Computational notebook: a two-helix minibinder against a DUF3293 domain-containing protein

A tryptophan on a strand of the target is the most distinctive residue of this site. It lies among other aromatic and aliphatic side chains, with arginines, an asparagine and exposed backbone close by. The target is the DUF3293 domain-containing protein from Pseudoalteromonas, and the binder is a 67-residue minibinder. All structures and outcomes here are computed by predicting the complex and judging its interface; none is measured.

Target sequence: MQIEVGVRYAIDAKLWQLYCDVYFSSYSENTNILGLTDGVKGVIISVWNPFGQTLTLKQNALFSRKLLTYLNSKAIPYFLLWGGSKDMTYRELSVLVRVDRTRAYQLAQQFKQLAYYYVENGILMLINSHNRQQRTVVGGLHRRVLKASSSHKRRNALTAGNLAIAKP
Starting binder sequence: SNKEQYLAYLEFMLKEAEKRLKASGGLGEDSSEIKDDDSDDEVAQKKKNKEILDLIKELKILIAEAQ

The two are predicted to dock like this:
Amino acid sequence: MQIEVGVRYAIDAKLWQLYCDVYFSSYSENTNILGLTDGVKGVIISVWNPFGQTLTLKQNALFSRKLLTYLNSKAIPYFLLWGGSKDMTYRELSVLVRVDRTRAYQLAQQFKQLAYYYVENGILMLINSHNRQQRTVVGGLHRRVLKASSSHKRRNALTAGNLAIAKP
Amino acid sequence: SNKEQYLAYLEFMLKEAEKRLKASGGLGEDSSEIKDDDSDDEVAQKKKNKEILDLIKELKILIAEAQ
């Protein structure tokens, strides 16, 4: 039996800073992220791209289904939201789960994520999933929540339709 | 509820998969059928279309079961 030797207890500073620059957007107009965390504590964990690896849509559908089904089987309530860049040109499907720090850590390990966010008293903290000593207070959650509809963002980067001849 | 969240997720993924299939021209009659005279690029695209079509089929089943 060979055991792979890897560096899985530290996230380099560049990637860590990218995670610190996170923004969240509601999955629908009816979801109030700030209201979901008011007066409570909880974890925000991506259910896409385990280990920071960009997966195809089908792969992420299968991976996220496994995680959401697990939450269902344990009767653990969750709320869907987007986590990503400020303009949401990059985003990953994520869940907010109202659990304490111990359960948050366990879920992040199970979800195979490099890092997770914890919210308590309106403060967002980034925590390394495999080395909880690597953590950073990101700031107030309210500064990281975008308007509910990210779907109307500009699409300039994708408007260069290379429309050759449509048909014969 | 988790049921509502799960259904919303499945419906989002279905819409996204259908959008990607439409954008790749995969709504056509033979978009996933590999033919002997297809180029390597055509084969690769048809395999992607097949993967998306399979995902769409699975999502529709899951949505029906979750309701």

The tryptophan is target W82. In the starting model, binder helix 1 supplies most of the contacts. N2 and Q5 meet the target's 76–80 stretch, Y9 lies by S64, L68 and L93, and F12 sits against Y27, W48 and W82. Helix 2 adds L55 near L57 and A61, and E58 in a salt bridge with R65. This starting design is the first reference; each mutant is compared with the reference of its moment.

1. From what the model says, N2→I likely diminishes binding, and the reference stands. N2 is near the start of helix 1, where its side chain hydrogen-bonds to target N72 and to the backbone of I76 and Y78, while also touching P77 and Y78. With isoleucine the model finds no placement it trusts. A likely reason is that a purely hydrocarbon side chain cannot replace those hydrogen bonds.

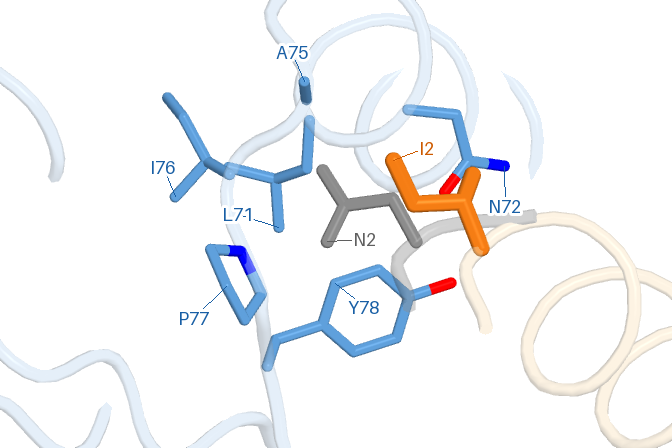
Close-up of N2→I, with the old side chain in gray, the new one in orange and target residues, including N72, I76 and Y78, in blue. Each close-up shows one of several predicted models, with close polar atoms joined by dashes; the discussion ignores those that don't recur across predictions.

2. The Y9→L mutant, modelled in complex with the target, is seemingly a much weaker binder, so the reference is kept. Y9, in helix 1, hydrogen-bonds through its side chain to target S64 and to the backbone of A61, and lies against S64, L68 and L93. The leucine version gives no dependable pose. Leucine is hydrophobic enough for L68 and L93, but it has neither ring nor hydroxyl, which probably matters here.

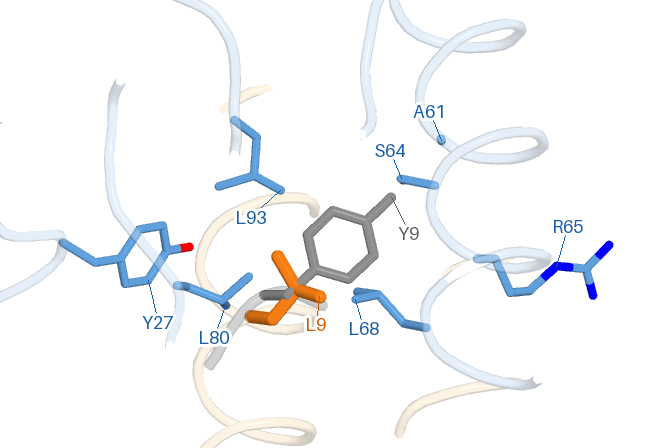
Close-up of Y9→L laid onto the earlier design's pose, with target S64, L68 and L93 among the residues drawn.

3. With A8→S, Y9→S and F12→N, the predicted association of this binder with the target seems to deteriorate badly; the reference does not change. All three positions are in helix 1. A8 makes a backbone hydrogen bond to target Y27, Y9 has the contacts described above, and F12 rests on Y27, W48 and W82. The new interface cannot be read with confidence. Two aromatic rings give way to small polar groups, a plausible cause, though the mutant cannot divide the loss among its substitutions.

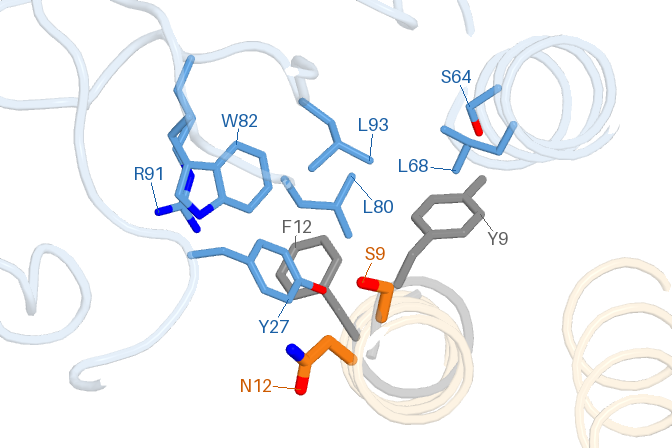
Close-up of Y9→S and F12→N laid onto the earlier design's pose, with target Y27, L68 and W82 among the residues drawn.

4. From what the model says, Q5→V likely diminishes binding by a wide margin, and the reference remains. Q5 is in helix 1, against target Y78, F79 and L80, and its side chain hydrogen-bonds to the backbone of L80. The valine mutant has no reliable pose. Valine can offer hydrophobic contact but no side-chain hydrogen bond, so the lost polar group is the probable cost.

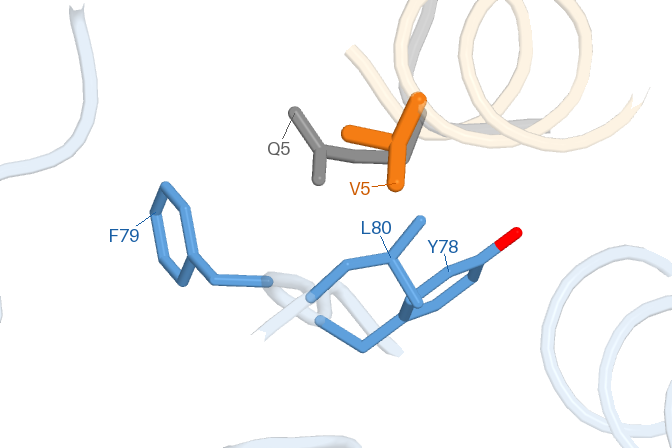
Close-up of Q5→V, with target Y78, F79 and L80 drawn.

5. The N2→D mutant, modelled in complex with the target, is seemingly a much weaker binder; the reference holds its place. The residue at stake is again N2, with its side-chain hydrogen bonds to target N72 and to the backbone of I76 and Y78. Aspartate is nearly the same size, yet the model does not settle on a pose. The change is essentially a neutral amide for a negative charge, which suggests that polarity alone is not enough here.

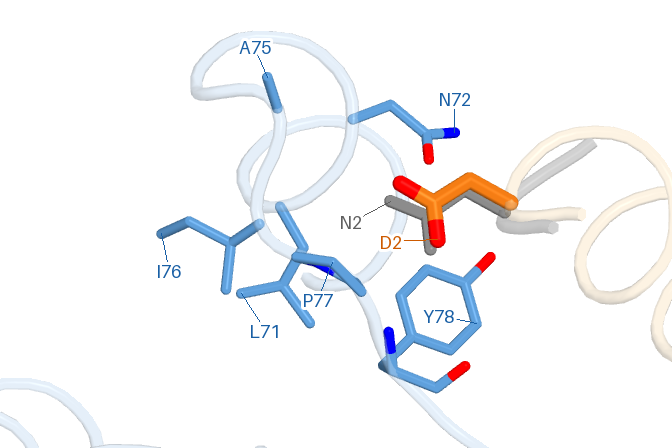
Close-up of N2→D laid onto the earlier design's pose, with target N72, I76, P77 and Y78 among the residues drawn.

6. With R20→Y, the predicted association of this binder with the target seems to improve greatly, and this mutant becomes the new reference. R20, in helix 1, lies against target L57; Y20 only grazes it. Elsewhere Y6 gains contact with R65 and T69, and the Y9 side chain gains a hydrogen bond to the backbone of R65. N2 loses P77, while M13 and E16 lose L57. Gains and losses are mixed, and these contacts do not explain so large an effect.

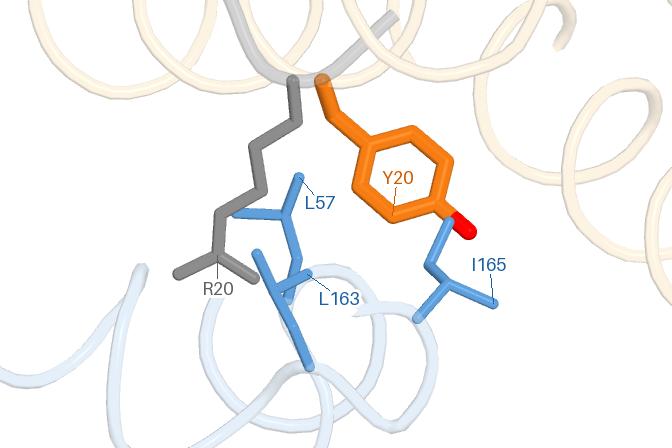
Close-up of R20→Y, with target L57, L163 and I165 drawn.

7. From what the model says, E11→K likely has no effect on binding, and the reference with Y20 stays. E11 is in helix 1 but has no lasting contact with the target, and neither does the lysine that replaces it. Even a reversal of charge changes little, presumably because the side chain is not part of the interface.

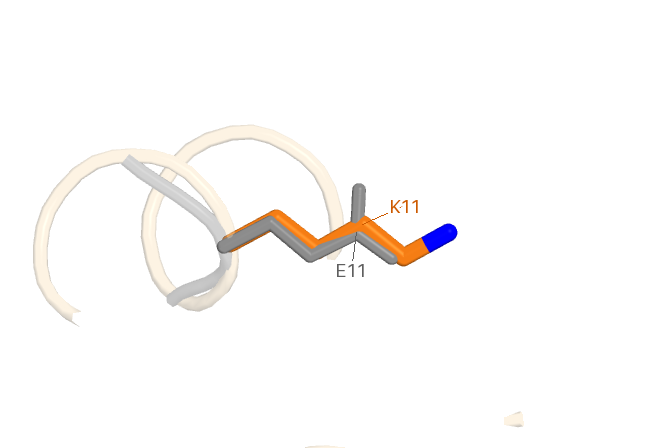
Close-up of E11→K, where no target residue is close enough to be drawn.

8. The mutant with Q45→V, E51→Q and L62→F, modelled in complex with the target, is seemingly a much weaker binder, and the reference is retained. These are helix 2 positions. Residue 45 touches nothing steadily before or after. E51 rests against target K58, whereas Q51 scarcely reaches it; residue 62 stays against R65 as leucine or phenylalanine. In helix 1, Q5 loses its contact with Y78's side chain, and Y9 loses hydrogen bonds to the backbone of A61 and R65. Removing the negative charge near K58 may contribute, but the substitutions are not separated.

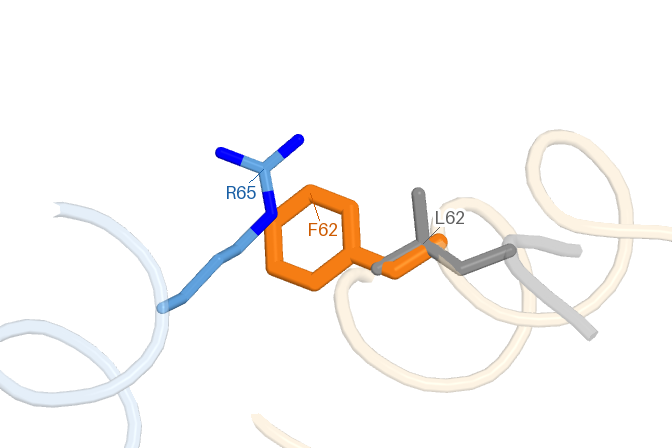
Close-up of L62→F, with target R65 drawn.

9. With N2→S, A23→E and E51→Q, the predicted association of this binder with the target seems to deteriorate badly; the reference is unchanged. N2 hydrogen-bonds through its side chain to the backbone of target I76 and Y78, A23 has no steady contact, and E51 lies against K58. The mutant's pose is too uncertain to compare. Serine is shorter than asparagine and glutamine lacks glutamate's charge, so either could contribute; the result cannot say which.

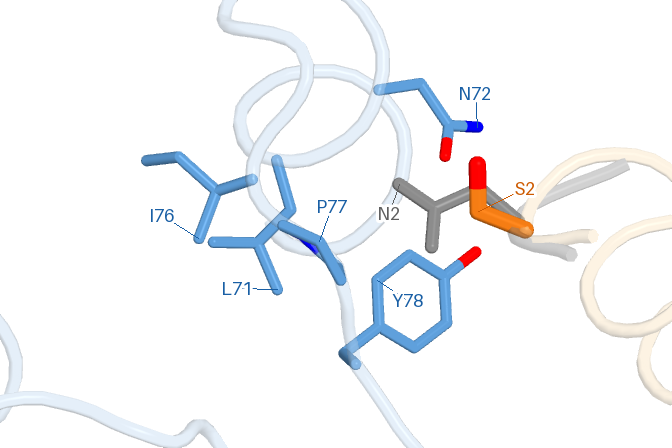
Close-up of N2→S laid onto the earlier design's pose, with target N72, I76, P77 and Y78 among the residues drawn.

10. From what the model says, M13→V likely diminishes binding by a wide margin, leaving the reference in place. M13 is in the middle of helix 1, where it contacts target A61. The valine mutant yields no trustworthy pose. Both side chains are hydrophobic, so the likelier problem is size: valine is shorter and fills less space.

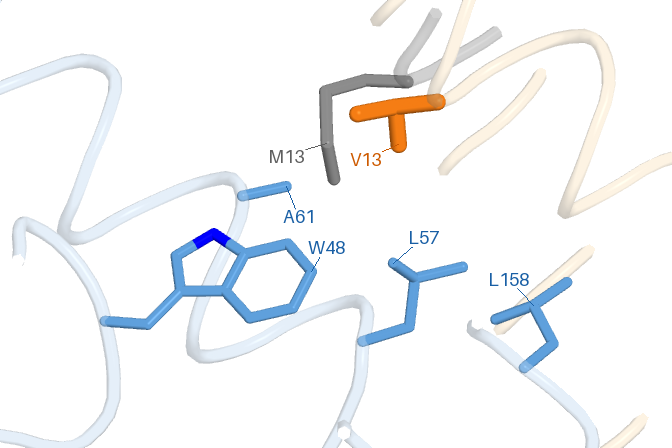
Close-up of M13→V, with target W48, L57, A61 and L158 drawn.

11. The K19→A mutant, modelled in complex with the target, is seemingly no different as a binder, and the reference is not replaced. K19, in helix 1, makes only fleeting contact with target N156, and A19 makes none that lasts. With so little contact to lose, a neutral result is unsurprising.

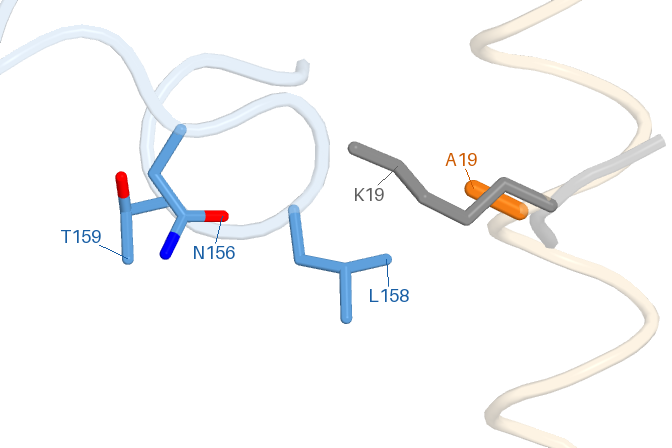
Close-up of K19→A, with target N156, L158 and T159 drawn.

12. With Q5→N, the predicted association of this binder with the target seems to deteriorate badly, and the reference is kept. Q5 still lies against target Y78, F79 and L80, with its side chain hydrogen-bonded to the backbone of L80. Asparagine keeps the amide, yet the pose becomes unreliable. It is one carbon shorter, so length probably matters at this position as well as polarity.

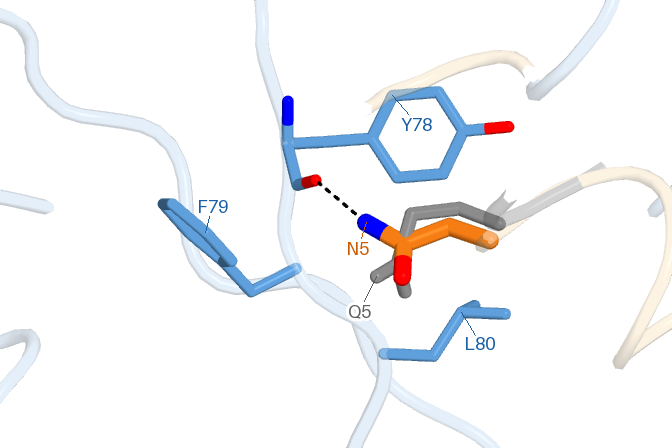
Close-up of Q5→N, with target Y78, F79 and L80 drawn.

13. From what the model says, the combination of Y9→N, F12→S and L59→V likely diminishes binding by a wide margin; the reference stays. Y9 hydrogen-bonds to S64 and to the backbone of A61 and R65 on the target, F12 rests on Y27, W48 and W82, and L59 in helix 2 lightly meets R65. No pose emerges clearly. Loss of both helix 1 aromatics is a reasonable suspect, although L59→V came with them.

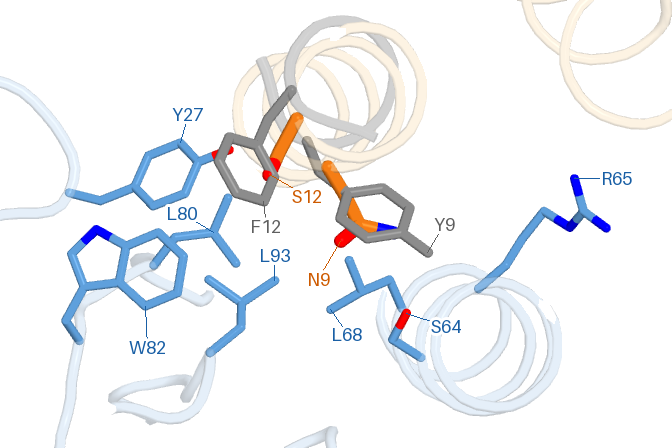
Close-up of Y9→N and F12→S laid onto the earlier design's pose, with target Y27, S64, R65 and W82 among the residues drawn.

14. The L59→K mutant, modelled in complex with the target, is seemingly a much weaker binder, and the reference carries on. L59, in helix 2, has only a light contact with target R65, but with lysine the model loses its confident pose. The substitution puts a positive charge near an arginine, so repulsion is a plausible reason.

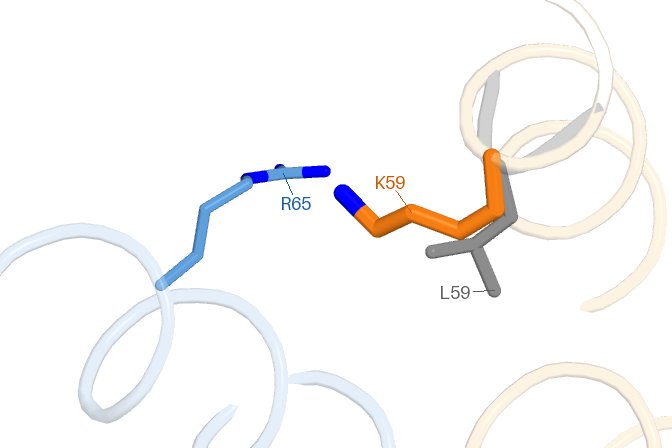
Close-up of L59→K laid onto the earlier design's pose, with target R65 drawn.

15. With A8→Y, A17→Y and Y20→V, the predicted association of this binder with the target seems to deteriorate badly; the reference is not updated. In helix 1, A8 makes a backbone hydrogen bond to target Y27, while A17 and Y20 touch L57 only lightly. The altered interface is unresolved. Two small residues become bulky and one aromatic is lost; crowding is possible, but no single substitution can be blamed.

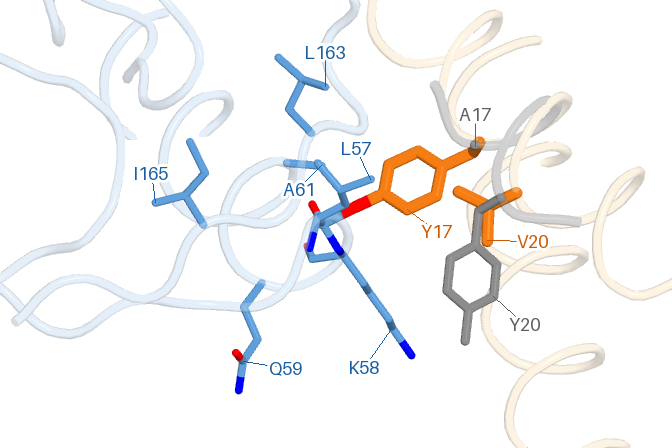
Close-up of A17→Y and Y20→V, with target L57, K58 and A61 among the residues drawn.

16. From what the model says, the set Q5→L, F12→N and L59→I likely diminishes binding by a wide margin, and the reference persists. Q5 contributes its hydrogen bond to the backbone of target L80, F12 its contacts with Y27, W48 and W82, and L59 a slight touch on R65. The mutant has no pose worth interpreting. Polarity is lost at position 5 and aromaticity at position 12; both may count, but they are not tested apart.

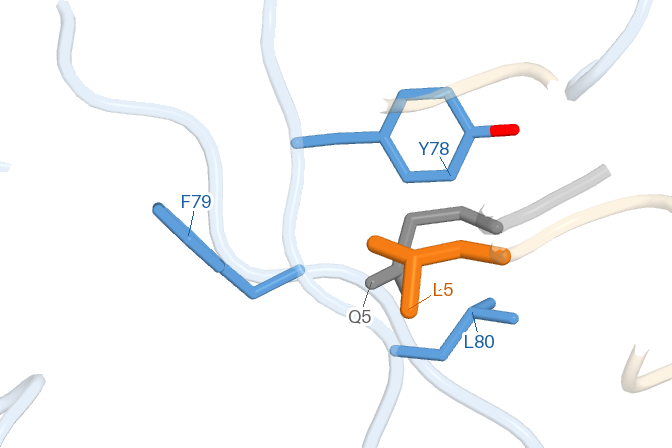
Close-up of Q5→L, with target Y78, F79 and L80 drawn.

17. The mutant with K19→A, A23→E and S32→N, modelled in complex with the target, is seemingly a much stronger binder, and it becomes the new reference. Positions 19 and 23 are in helix 1 and 32 is in a loop. A19 touches target N156 only lightly; the other two have no steady contact before or after. The whole pose shifts, however. N2 regains P77 and adds a backbone hydrogen bond to Y78, and the Q5 side chain adds one to the backbone of Y78. Y6 loses T69, A8 its bond to Y27, and Y9 its bond to the backbone of A61. K19→A alone was neutral, so the gain seems to need another substitution or the combination; the contacts do not show which.

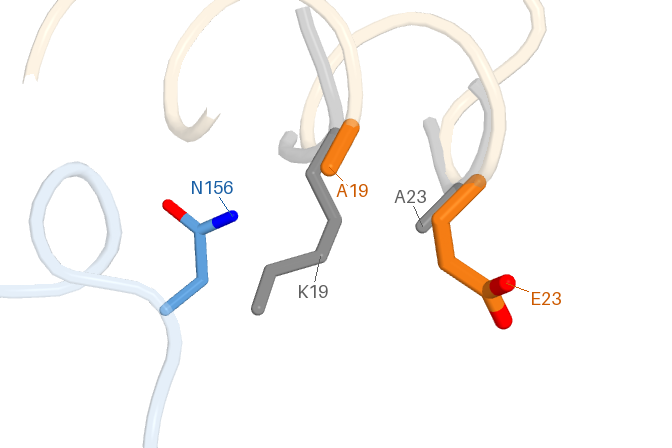
Close-up of K19→A and A23→E, with the old binder laid onto the new pose and target N156 drawn.

18. With Y20→F, the predicted association of this binder with the target seems to deteriorate badly, and the reference keeps its tyrosine. In the shifted pose, Y20 in helix 1 lies against target N156 and L158; F20 rests on L57 instead, and the pose moves again. N2 loses its backbone hydrogen bond to Y78, and Q5 loses F79 and its bond to the backbone of Y78. Phenylalanine keeps the ring but drops the hydroxyl, so that polar group probably matters, although no hydrogen bond from it is seen.

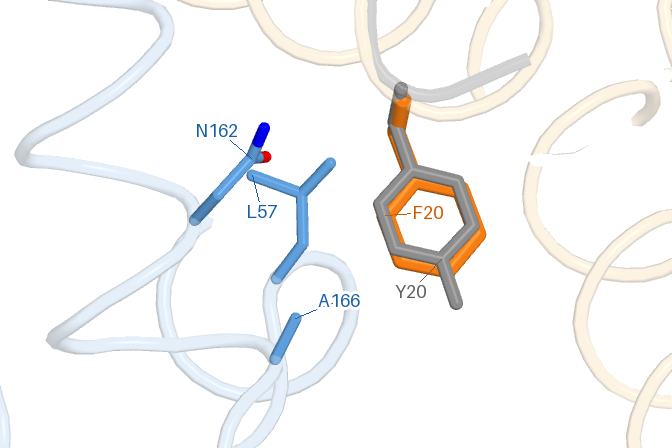
Close-up of Y20→F, with the old binder laid onto the new pose and target L57, N162 and A166 drawn.

19. From what the model says, Y9→E, E51→M and D54→Q together likely diminish binding by a wide margin, and the reference stands. Y9 now lies among target Y27, L80, W82 and L93. In helix 2, E51 meets T56 and L57 and hydrogen-bonds through its side chain to the backbone of L57, while D54 just reaches K58. The mutant's pose is not credible enough to read. A charge among hydrophobic and aromatic residues is a likely fault, and methionine cannot keep E51's hydrogen bond, but the shares are unknown.

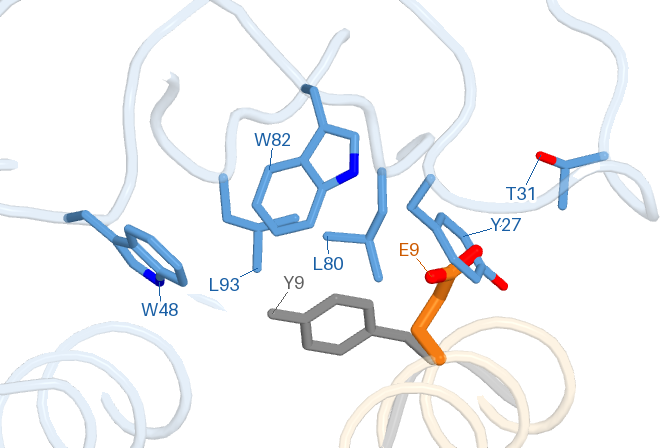
Close-up of Y9→E laid onto the earlier design's pose, with target Y27, L80, W82 and L93 among the residues drawn.

The best design overall is the mutant from paragraph 17, which carries R20→Y, K19→A, A23→E and S32→N. It is predicted to bind far better than the starting design.

Final binder sequence: SNKEQYLAYLEFMLKEAEAYLKESGGLGEDSNEIKDDDSDDEVAQKKKNKEILDLIKELKILIAEAQ

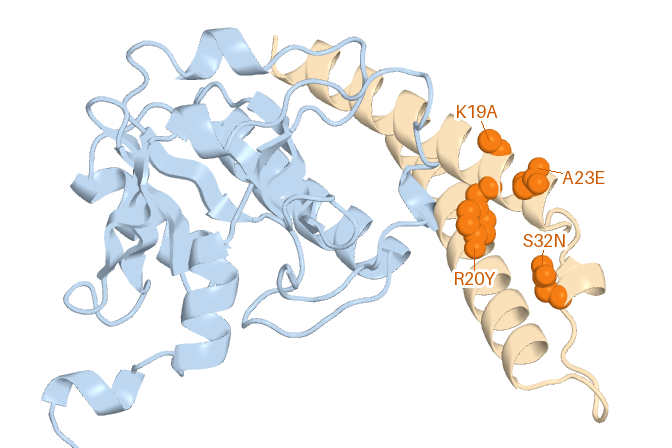
The whole final complex, with the target in pale blue, the binder in pale orange and the side chains that differ from the start as orange spheres.

What this target wants, as far as the predictions favor anything, is a first helix with specific polar groups at its start and large side chains further along. Position 2 favors asparagine: isoleucine and aspartate each lose alone, and serine loses in company. Position 5 favors glutamine, with both its amide and its length, since valine and asparagine each fail alone. Position 9 favors tyrosine over leucine, and the polar or charged replacements fare badly only in combinations. F12 appears to suit the aromatic surroundings, but it was never changed alone. Position 13 favors methionine over the shorter valine. Position 20 favors tyrosine over both arginine and phenylalanine, which points to a ring and a hydroxyl together.

Helix 2 plays a supporting part. Position 59 should not carry a lysine near target R65. Glutamate at 51 is worth keeping for its hydrogen bond to the backbone of L57, although its replacements were always tested with others. In the final model E16 pairs with R154 and E65 with R65, so acids facing the target's arginines look sensible, if untested. Positions 11 and 19 tolerate change. The main things to avoid are trimming the contact residues of helix 1, trading their polar groups for plain hydrocarbon, and adding positive charge beside R65.